# Substitutions at an antibody interface with MbtH

MbtH is a small bacterial protein that partners the enzymes of nonribosomal peptide synthesis. The site considered here spans a strand, a neighbouring helix and several loops, with exposed tryptophans and aliphatic side chains among its polar groups.

Target sequence: MDDTEVKKVLVNDEEQYSLWPDYLTVPAGWKETGVSGSKDDCLAYVNEVWTDMRPRSLRVQMDGTQTA

Starting antibody Fv: VH: QVQLVQSGAEVKKPGSSVKVSCKASGGSFSDYGVGWVRQAPGQGLEWVGSVIPFLDLTNYARKFQGRVTITADKSSNIAYMELTSLRFEDTAVYYCARADQPRSGGIPLLRLSAMDVWGQGTTVTVSS VL: QSALTQPPSASGSPGQSVTISCTGTYNDVGNFNYVSWYQQHAGKVPKLMIFEDSKRPSGVPDRFSGSKSGNTASLTVSGLQAEDEADYYCSSLQNFLGTWVFGGGTKLTVL

Here is the predicted structure of the unmutated complex.
């Protein structure tokens, strides 16, 4: 897999990210973000949006306790 | 049972280059990352860089930017670290290590877990 | 030079518990950065003892435990044995791309 191959950014229910070849079908448990392009463009997007590395389920639990 | 076997010790002059190999047996690098960590005599562990062959993605520690190249040959199951413009302070044992990517639904996440399998180390000595 | 701060040494007698700290910034430890711990006996290769803050690989005794609170990770060795005498390093991933930092190491002495 080279740098010029078109990739797409996937996200799961825990708001965790992966890169997937654009031509492949999306496996169960994952959704397309709508972002695709070069490896570098995809990584730049993920770097911008994945700033809280906590899985969604844990984040919801922790933020509920933080409001006190 | 993955084992990582590294190339043998090297003695180099300042200003030259070294290329250390790391071959996986009992498994493949295509599903894992490969990290490179060095340890100077009497010193601690220092990350040099890593490659994730599946993503063709490399990262280098800032201090080695411009002097290090890390590659992997997926067909031969060998990873390489090349360090150029060698200095006396580059004298160290250089380790390769397998770094796992957590998976969800068969897809590796864009993050690494830890270095769980280590090569035996390659001593690189820089002397004049 | 090290982004993670560990005490340079720690000691305990057989049967006691010892805790080694590993402190960084929010971006090094507190932003759900996975912290791992490595044991290195003199002249040997490092061995993974703890990953993902608190998980043990197969074959690592449960007397080794990891925890994290805020910007500090901790390795606790309970029921200390002579064979636990080694150097211990913490490490964290600073971002999702696999950028690693190591602590300076802690020499654990069993008295």
């Amino acid at each position: 897999m080279d740098d010029t191959e078109v990739k797409k950014v996937l996200v799961n229910d825990e708001e965790q990210y992966s890169l997937w070849p654009d031509y492949l079908t999306v496996p169960a448990g994952w959704k397309e973000t709508g972002v695709s392009g070069s490896k570098d463009d995809c990584l730049a997007y993920v770097n911008e949006v994945w700033t809280d590395m906590r899985p969604r389920s844990l984040r919801v639990q922790m933020d509920g306790t933080q409001t006190a | 049972q993955v084992q990582l076997v590294q190339s043998g010790a090297e003695v180099k002059k300042p200003g030259s280059s070294v290329k250390v190999s790391c071959k996986a047996s009992g498994g493949s690098f295509s599903d894992y990352g490969v990290g490179w960590v060095r340890q100077a005599p009497g010193q601690g562990l220092e990350w040099v860089g890593s490659v994730i062959p599946f993503l063709d993605l490399t990262n280098y520690a800032r201090k080695f930017q411009g002097r290090v190249t890390i590659t992997a040959d997926k067909s031969s199951n060998i990873a390489y670290m090349e360090l150029t413009s060698l200095r006396f302070e580059d004298t160290a044992v250089y380790y390769c290590a397998r770094a796992d990517q957590p998976r969800s639904g068969g897809i590796p996440l864009l993050r690494l877990s830890a270095m769980d399998v280590w090569g035996q180390g390659t001593t690189v000595t820089v002397s004049s | 030079q090290s982004a993670l701060t560990q005490p340079p040494s720690a000691s305990g007698s057989p049967g006691q518990s010892v805790t080694i700290s590993c402190t960084g910034t929010y971006n090094d430890v507190g932003n759900f950065n996975y912290v791992s711990w490595y044991q290195q006996h003199a002249g040997k290769v490092p061995k993974l003892m703890i990953f993902e803050d608190s998980k043990r690989p197969s074959g690592v005794p449960d007397r080794f435990s990891g925890s994290k609170s805020g910007n500090t990770a901790s390795l606790t060795v309970s029921g200390l044995q002579a064979e636990d005498e080694a150097d211990y390093y913490c490490s964290s991933l600073q971002n999702f791309l696999g950028t690693w930092v190591f602590g300076g190491g802690t020499k654990l002495t069993v008295l």

Heavy- and light-chain residues carry the prefixes H: and L:, while target residues have none, and numbering is sequential along each chain. All structures and binding changes described here come from a computational model, not from experiment.

Initially, CDR-H3 lies along the target's Gln16–Trp20 strand, CDR-H2 reaches the helix at Lys39 and Leu43, and the light chain meets the region around Trp50 and Met53. Each trial modifies the running best and is compared with it.

## The CDR-H3 tip and CDR-H2

Trial 1, H:Ile107His, is predicted to diminish binding. The isoleucine in CDR-H3 nestles against Trp20, Pro27 and Trp30, whereas the histidine variant cannot be placed reliably. A polar imidazole probably suits this hydrophobic cluster less well than a branched hydrocarbon. The starting design stays.

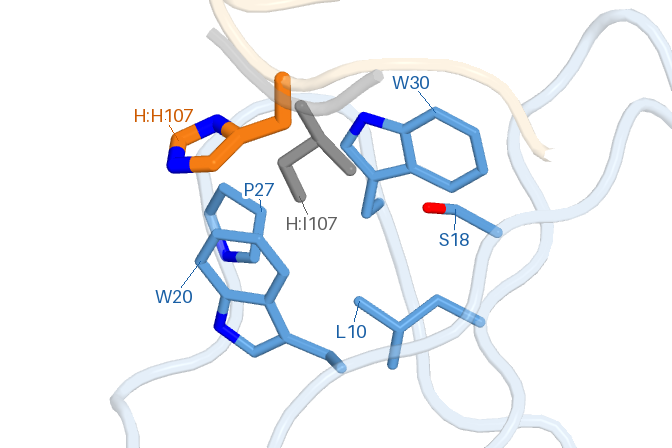
H:Ile107His beside Trp20, Pro27 and Trp30, with the old side chain gray, the new one orange and target residues blue. Throughout, dashed lines are the polar contacts of just the one model drawn; the text goes by what most predictions agree on, which may be fewer bonds.

In trial 2, H:Leu55Thr is predicted to be harmless, with no real gain. Both side chains rest on Leu19, so this CDR-H2 contact apparently needs little bulk. Leucine is retained.

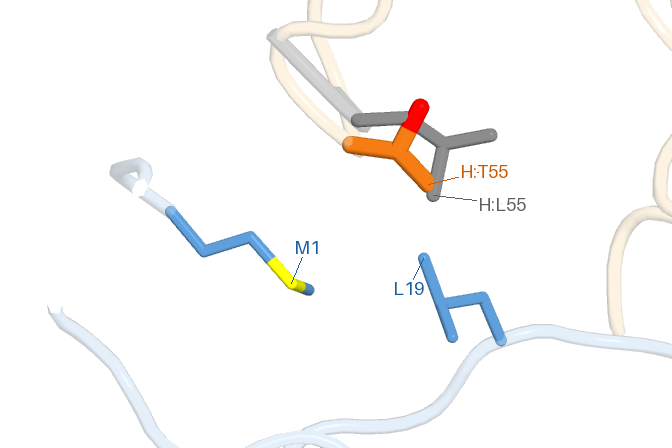
H:Leu55Thr near Met1 and Leu19.

Trial 3 combines H:Phe54Asp/L:Leu97Ile and is favored by the calculation. The phenylalanine lay against Met1 and the leucine grazed Leu43, yet neither replacement holds a steady contact. Elsewhere, L:Phe96 gains Leu43, L:Phe32 trades Met53 and Pro55 for Asp52, and L:Asn31 loses its hydrogen bond to the Thr51 backbone. These mixed changes do not clearly explain the gain or assign it to either substitution. Both enter the running best.

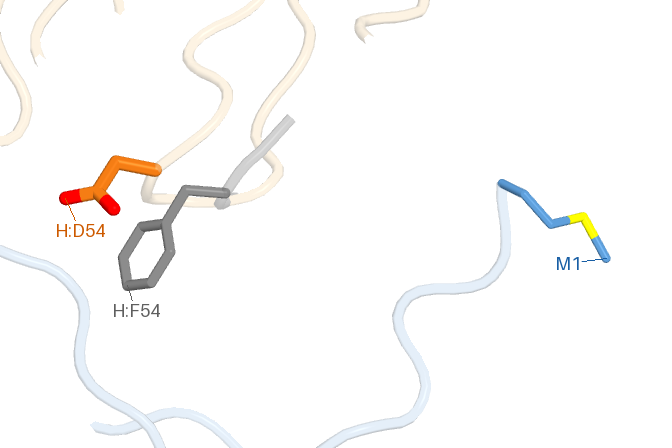
H:Phe54Asp near Met1.

H:Asp56Glu, in trial 4, leaves predicted binding about the same. The aspartate makes a salt bridge and a backbone hydrogen bond with Lys39, but sits close to the like-charged Asp3. The longer glutamate only brushes Lys39, so lost attraction and relieved repulsion may cancel. Aspartate stays.

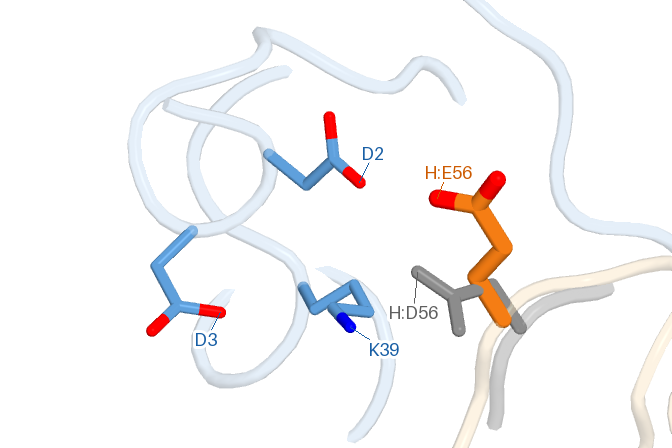
H:Asp56Glu near Asp2, Asp3 and Lys39.

## The central strand and the light-chain contacts

Trial 5, H:Ser104Leu/L:Phe32Asp, is predicted to be very harmful. The serine makes a backbone hydrogen bond with Trp30, and the CDR-L1 phenylalanine leans on Asp52 and Arg54. The variant has no dependable binding mode. Replacing a ring with a carboxylate beside Asp52 could cost packing and add repulsion, although the leucine may contribute too. Neither is kept.

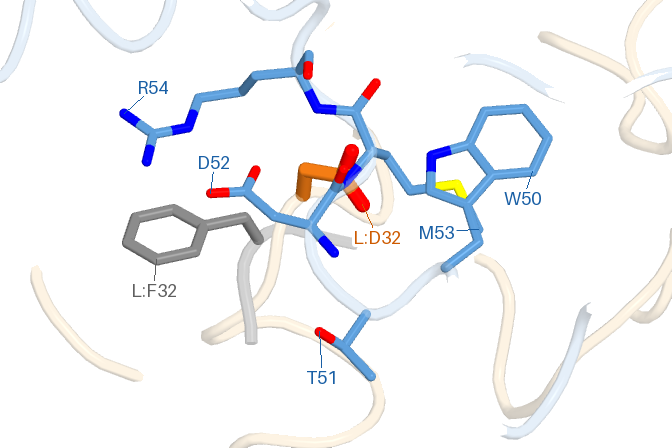
L:Phe32Asp near Asp52, Met53 and Arg54, with the variant laid onto the earlier design's pose.

H:Leu57Met/H:Leu110Phe makes trial 6 a much poorer predicted binder. H:Leu57 touches Leu43, while H:Leu110 hydrogen-bonds to Tyr17 backbone to backbone and fits among Tyr17, Ser18, Leu19, Leu43 and Val46. With the pair replaced, the model finds no convincing pose. A rigid ring may crowd this space between strand and helix, but its effect is not isolated. Both leucines stay.

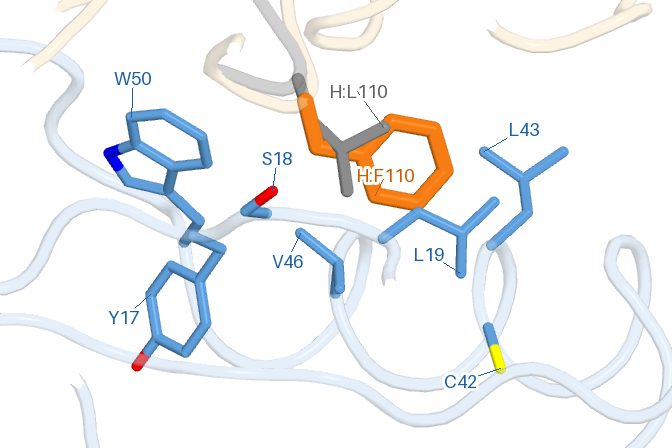
H:Leu110Phe among Tyr17, Leu19, Leu43 and Val46.

With L:Phe96Leu in trial 7, the antibody is predicted to bind more tightly. The CDR-L3 phenylalanine spanned Leu43, Val46, Asn47 and Trp50, whereas leucine meets Trp50 and Met53. A smaller, more flexible hydrophobic group may settle more comfortably here, even with a narrower footprint. This becomes the running best.

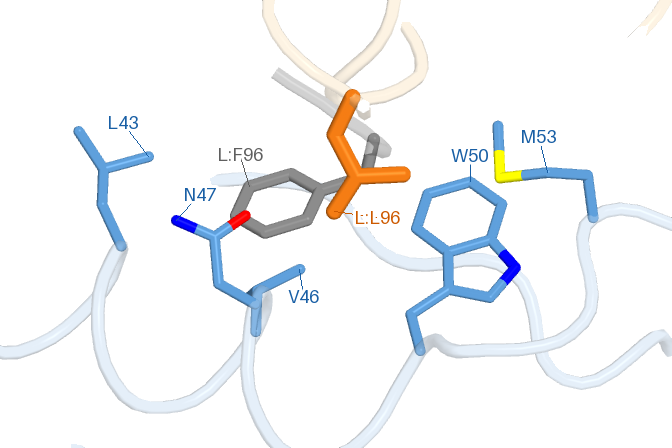
L:Phe96Leu near Leu43, Val46, Asn47, Trp50 and Met53.

## CDR-H2 and the light-chain rim

The calculation disfavors trial 8, H:Leu55Tyr/L:Tyr34Phe. The new tyrosine preserves the backbone hydrogen bond to Lys39 and adds packing on Leu19. In CDR-L1, L:Tyr34 only skimmed Pro55, while its replacement lies against Met53. The added contacts do not account for the decline, and the pair is dropped.

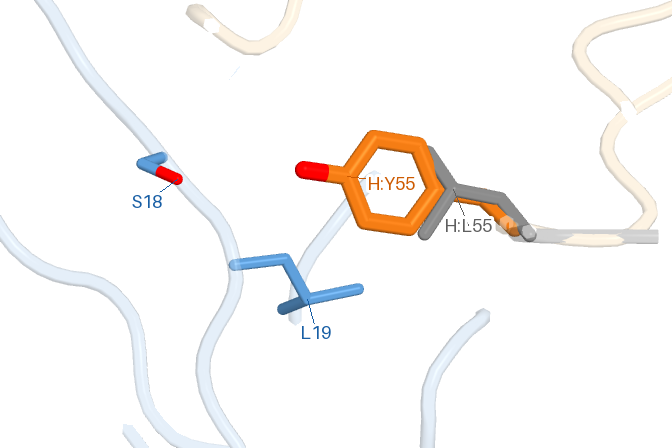
H:Leu55Tyr beside Ser18 and Leu19.

Trial 9, H:Leu57Val/L:Leu96Phe, is predicted to be roughly neutral. Valine keeps the leucine's contact with Leu43 but gives up Lys39. The restored phenylalanine adds Leu43, Val46 and Asn47 to Trp50 and Met53. Since trial 7 preferred leucine at this light-chain position, valine may be offsetting a cost, though it is not tested alone. The running best is unchanged.

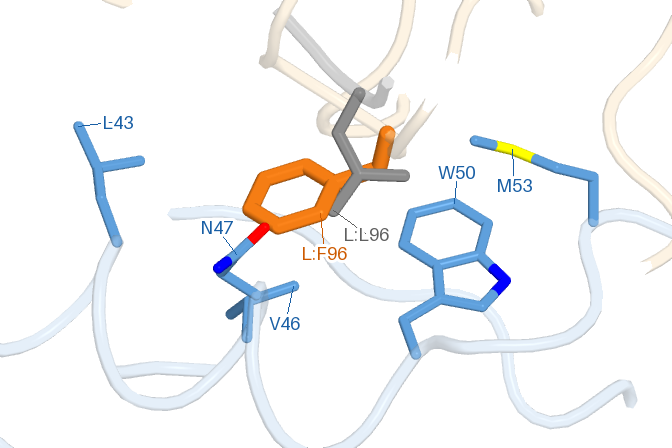
L:Leu96Phe near Leu43, Val46, Asn47, Trp50 and Met53.

H:Leu55Trp is predicted to be harmful in trial 10. The backbone hydrogen bond to Lys39 persists, and the indole gains no steady packing. Together with the threonine and tyrosine results, this suggests a position that accepts modest side chains more readily than large rings. Leucine remains.

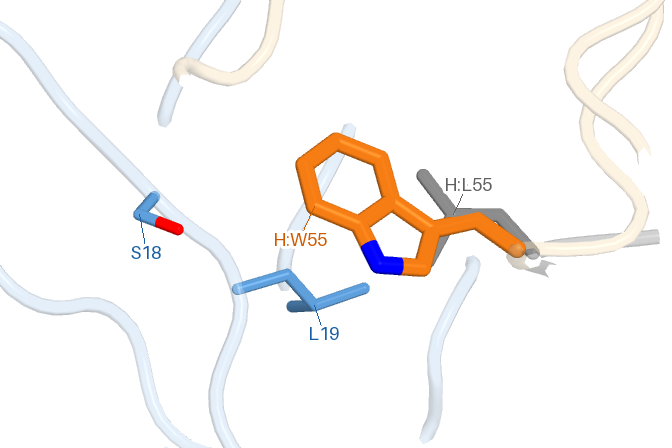
H:Leu55Trp beside Ser18 and Leu19.

## CDR-H3 and its neighbouring loops

In trial 11, H:Pro102Glu is predicted to diminish binding sharply. The proline has no steady target contact, yet the glutamate variant cannot be positioned with confidence. Proline restricts the backbone and may hold CDR-H3 in shape, though the added charge could also matter. It is retained.

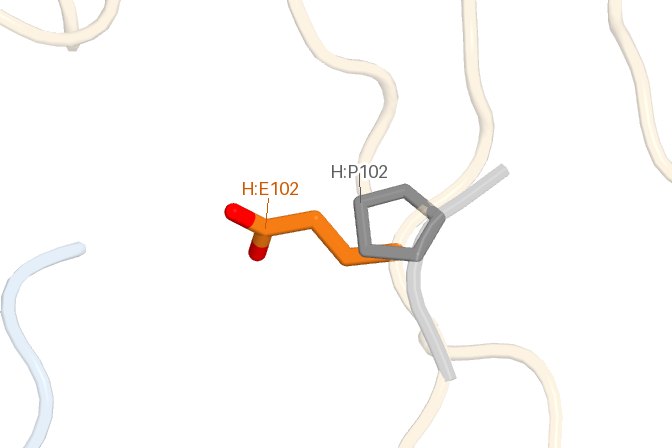
H:Pro102Glu, with no target residue close enough to be drawn.

Trial 12, H:Leu110Ser/L:Tyr34Leu, is predicted to bind far more weakly. Serine hydrogen-bonds with Ser18 and Leu19 and still touches the latter, but the leucine's backbone pairing with Tyr17 and packing against the helix disappear. L:Leu34 loses the tyrosine's faint touch on Pro55. The pose shifts, breaking the links from H:Asp56 to Lys39, H:Leu57 to Leu43 and H:Ser104 to Trp30. New polar bonds seem a poor exchange for a hydrophobic anchor, although the light-chain change may share responsibility. Both are discarded.

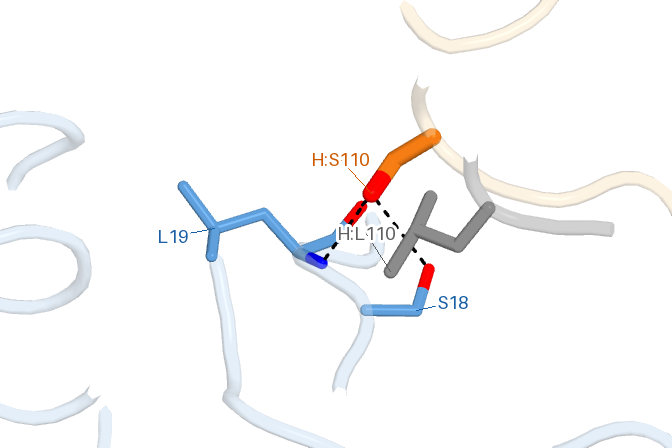
H:Leu110Ser beside Ser18 and Leu19, with the old binder laid onto the new pose.

H:Leu57Trp/L:Ile97Tyr yields a poorer predicted binder in trial 13. Tryptophan keeps Leu43 and exchanges Lys39 for Asn47, while tyrosine loses the contact that the isoleucine makes with Leu43 in the running best. Two large rings may be awkward to fit against the same stretch of helix. Neither is carried forward.

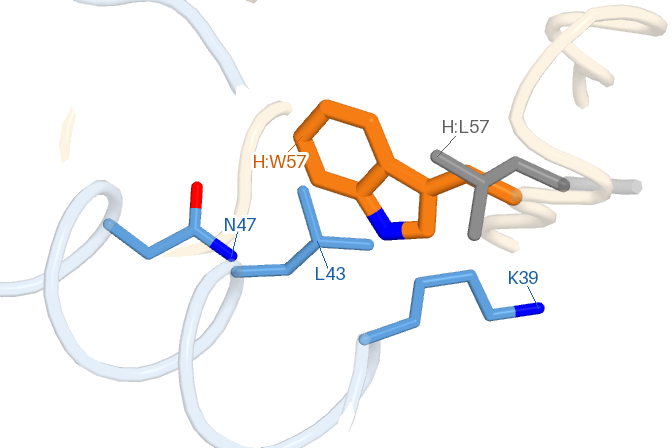
H:Leu57Trp near Lys39, Leu43 and Asn47.

Trial 14 applies H:Ile107His to the current background, where it is strongly disfavored by the calculation. Isoleucine still contacts Trp20, Pro27 and Trp30, and histidine again leaves the pose uncertain. The repeat supports a need for nonpolar packing here, and isoleucine stays.

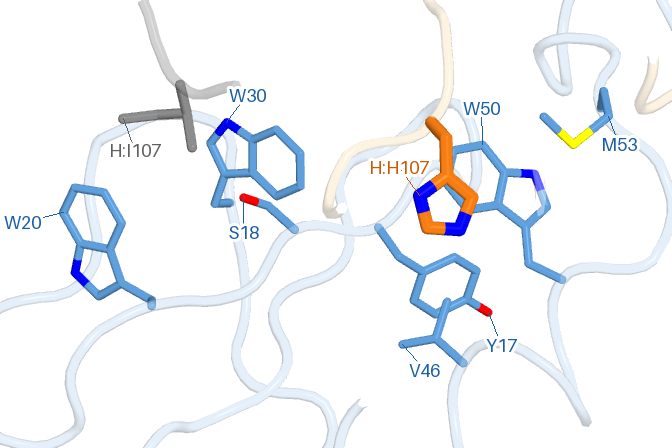
H:Ile107His near Trp20, Trp30 and Trp50, with the variant laid onto the earlier design's pose.

For trial 15, H:Asp56Ile/H:Leu110Phe is predicted to be severely harmful. The aspartate had a backbone hydrogen bond with Lys39 and the leucine bridged strand and helix, but no trustworthy complex emerges for the variant. H:Phe110 is shared with trial 6, strengthening the suspicion of crowding without clearing its partners. The pair is not adopted.

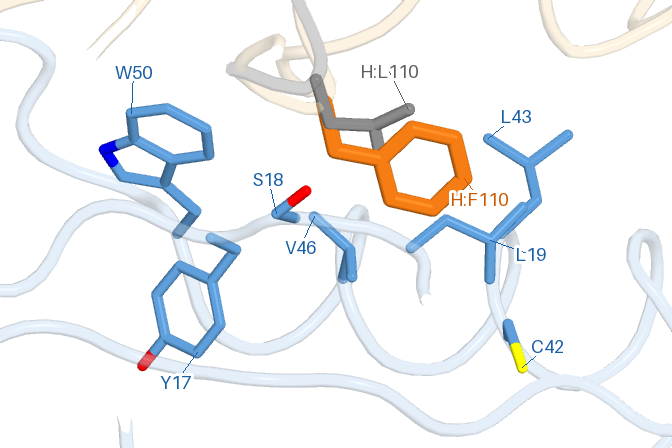
H:Leu110Phe among Tyr17, Leu19, Leu43 and Val46.

Trial 16, H:Leu57Val/H:Ser104Tyr, is predicted to boost binding. Valine again keeps Leu43 and releases Lys39. Tyrosine gives up the serine's hydrogen bond to Asn12, preserves the backbone bond with Trp30, and spreads across Asn12, Glu14, Gly29 and Trp30. A flat ring with a polar tip plausibly suits this partly polar surface, though valine may contribute as well. Both are kept.

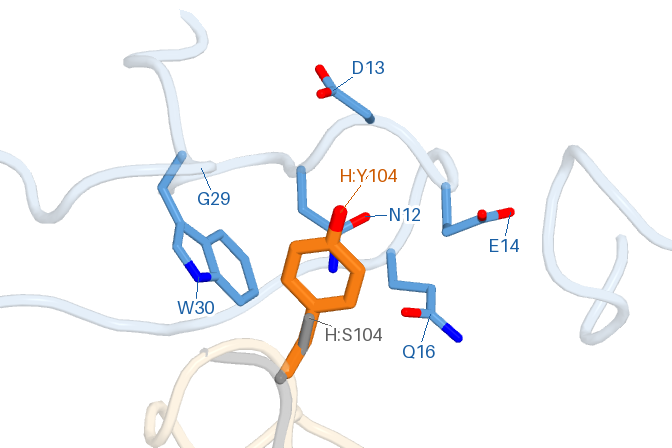
H:Ser104Tyr near Asn12, Glu14, Gly29 and Trp30.

## The interface as a whole

The overall best is the trial 16 design, carrying H:Phe54Asp/H:Leu57Val/H:Ser104Tyr/L:Phe96Leu/L:Leu97Ile. It is predicted to bind much more tightly than the start, with moderate confidence in the modelled interface.

Final antibody Fv: VH: QVQLVQSGAEVKKPGSSVKVSCKASGGSFSDYGVGWVRQAPGQGLEWVGSVIPDLDVTNYARKFQGRVTITADKSSNIAYMELTSLRFEDTAVYYCARADQPRYGGIPLLRLSAMDVWGQGTTVTVSS VL: QSALTQPPSASGSPGQSVTISCTGTYNDVGNFNYVSWYQQHAGKVPKLMIFEDSKRPSGVPDRFSGSKSGNTASLTVSGLQAEDEADYYCSSLQNLIGTWVFGGGTKLTVL

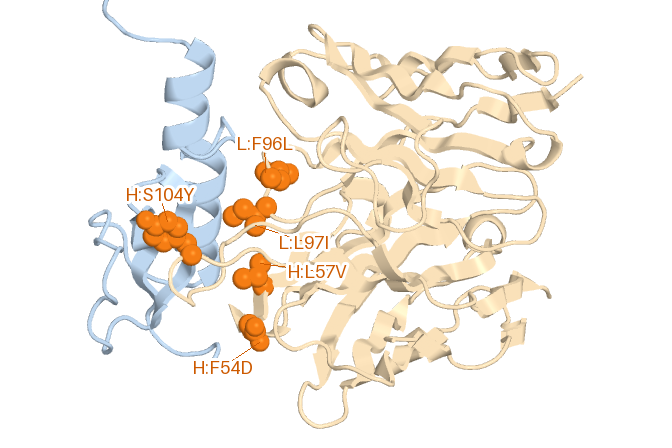
The final complex, with the target pale blue, the binder pale orange and side chains that differ from the start as orange spheres.

The predictions favor a CDR-H3 with aliphatic anchors: H:Ile107 against Trp20, Pro27 and Trp30, and H:Leu110 between the strand and Leu43 and Val46. Backbone hydrogen bonds with Tyr17, Ser18 and Trp30 accompany this packing, and H:Pro102 probably supports the loop. An aromatic side chain appears welcome at H:104.

Along the helix, they favor compact hydrophobic residues, with H:Val57 on Leu43, L:Leu96 on Asn47 and L:Ile97 on Val46 in the final model. Either acidic residue serves at H:56, and L:Phe32 covers Asp52 and Arg54.

They disfavor histidine at H:107, glutamate at H:102 and tryptophan at H:55. Paired substitutions also caution, less directly, against phenylalanine or serine at H:110, aspartate at L:32, and large rings at H:55, H:57 and L:97.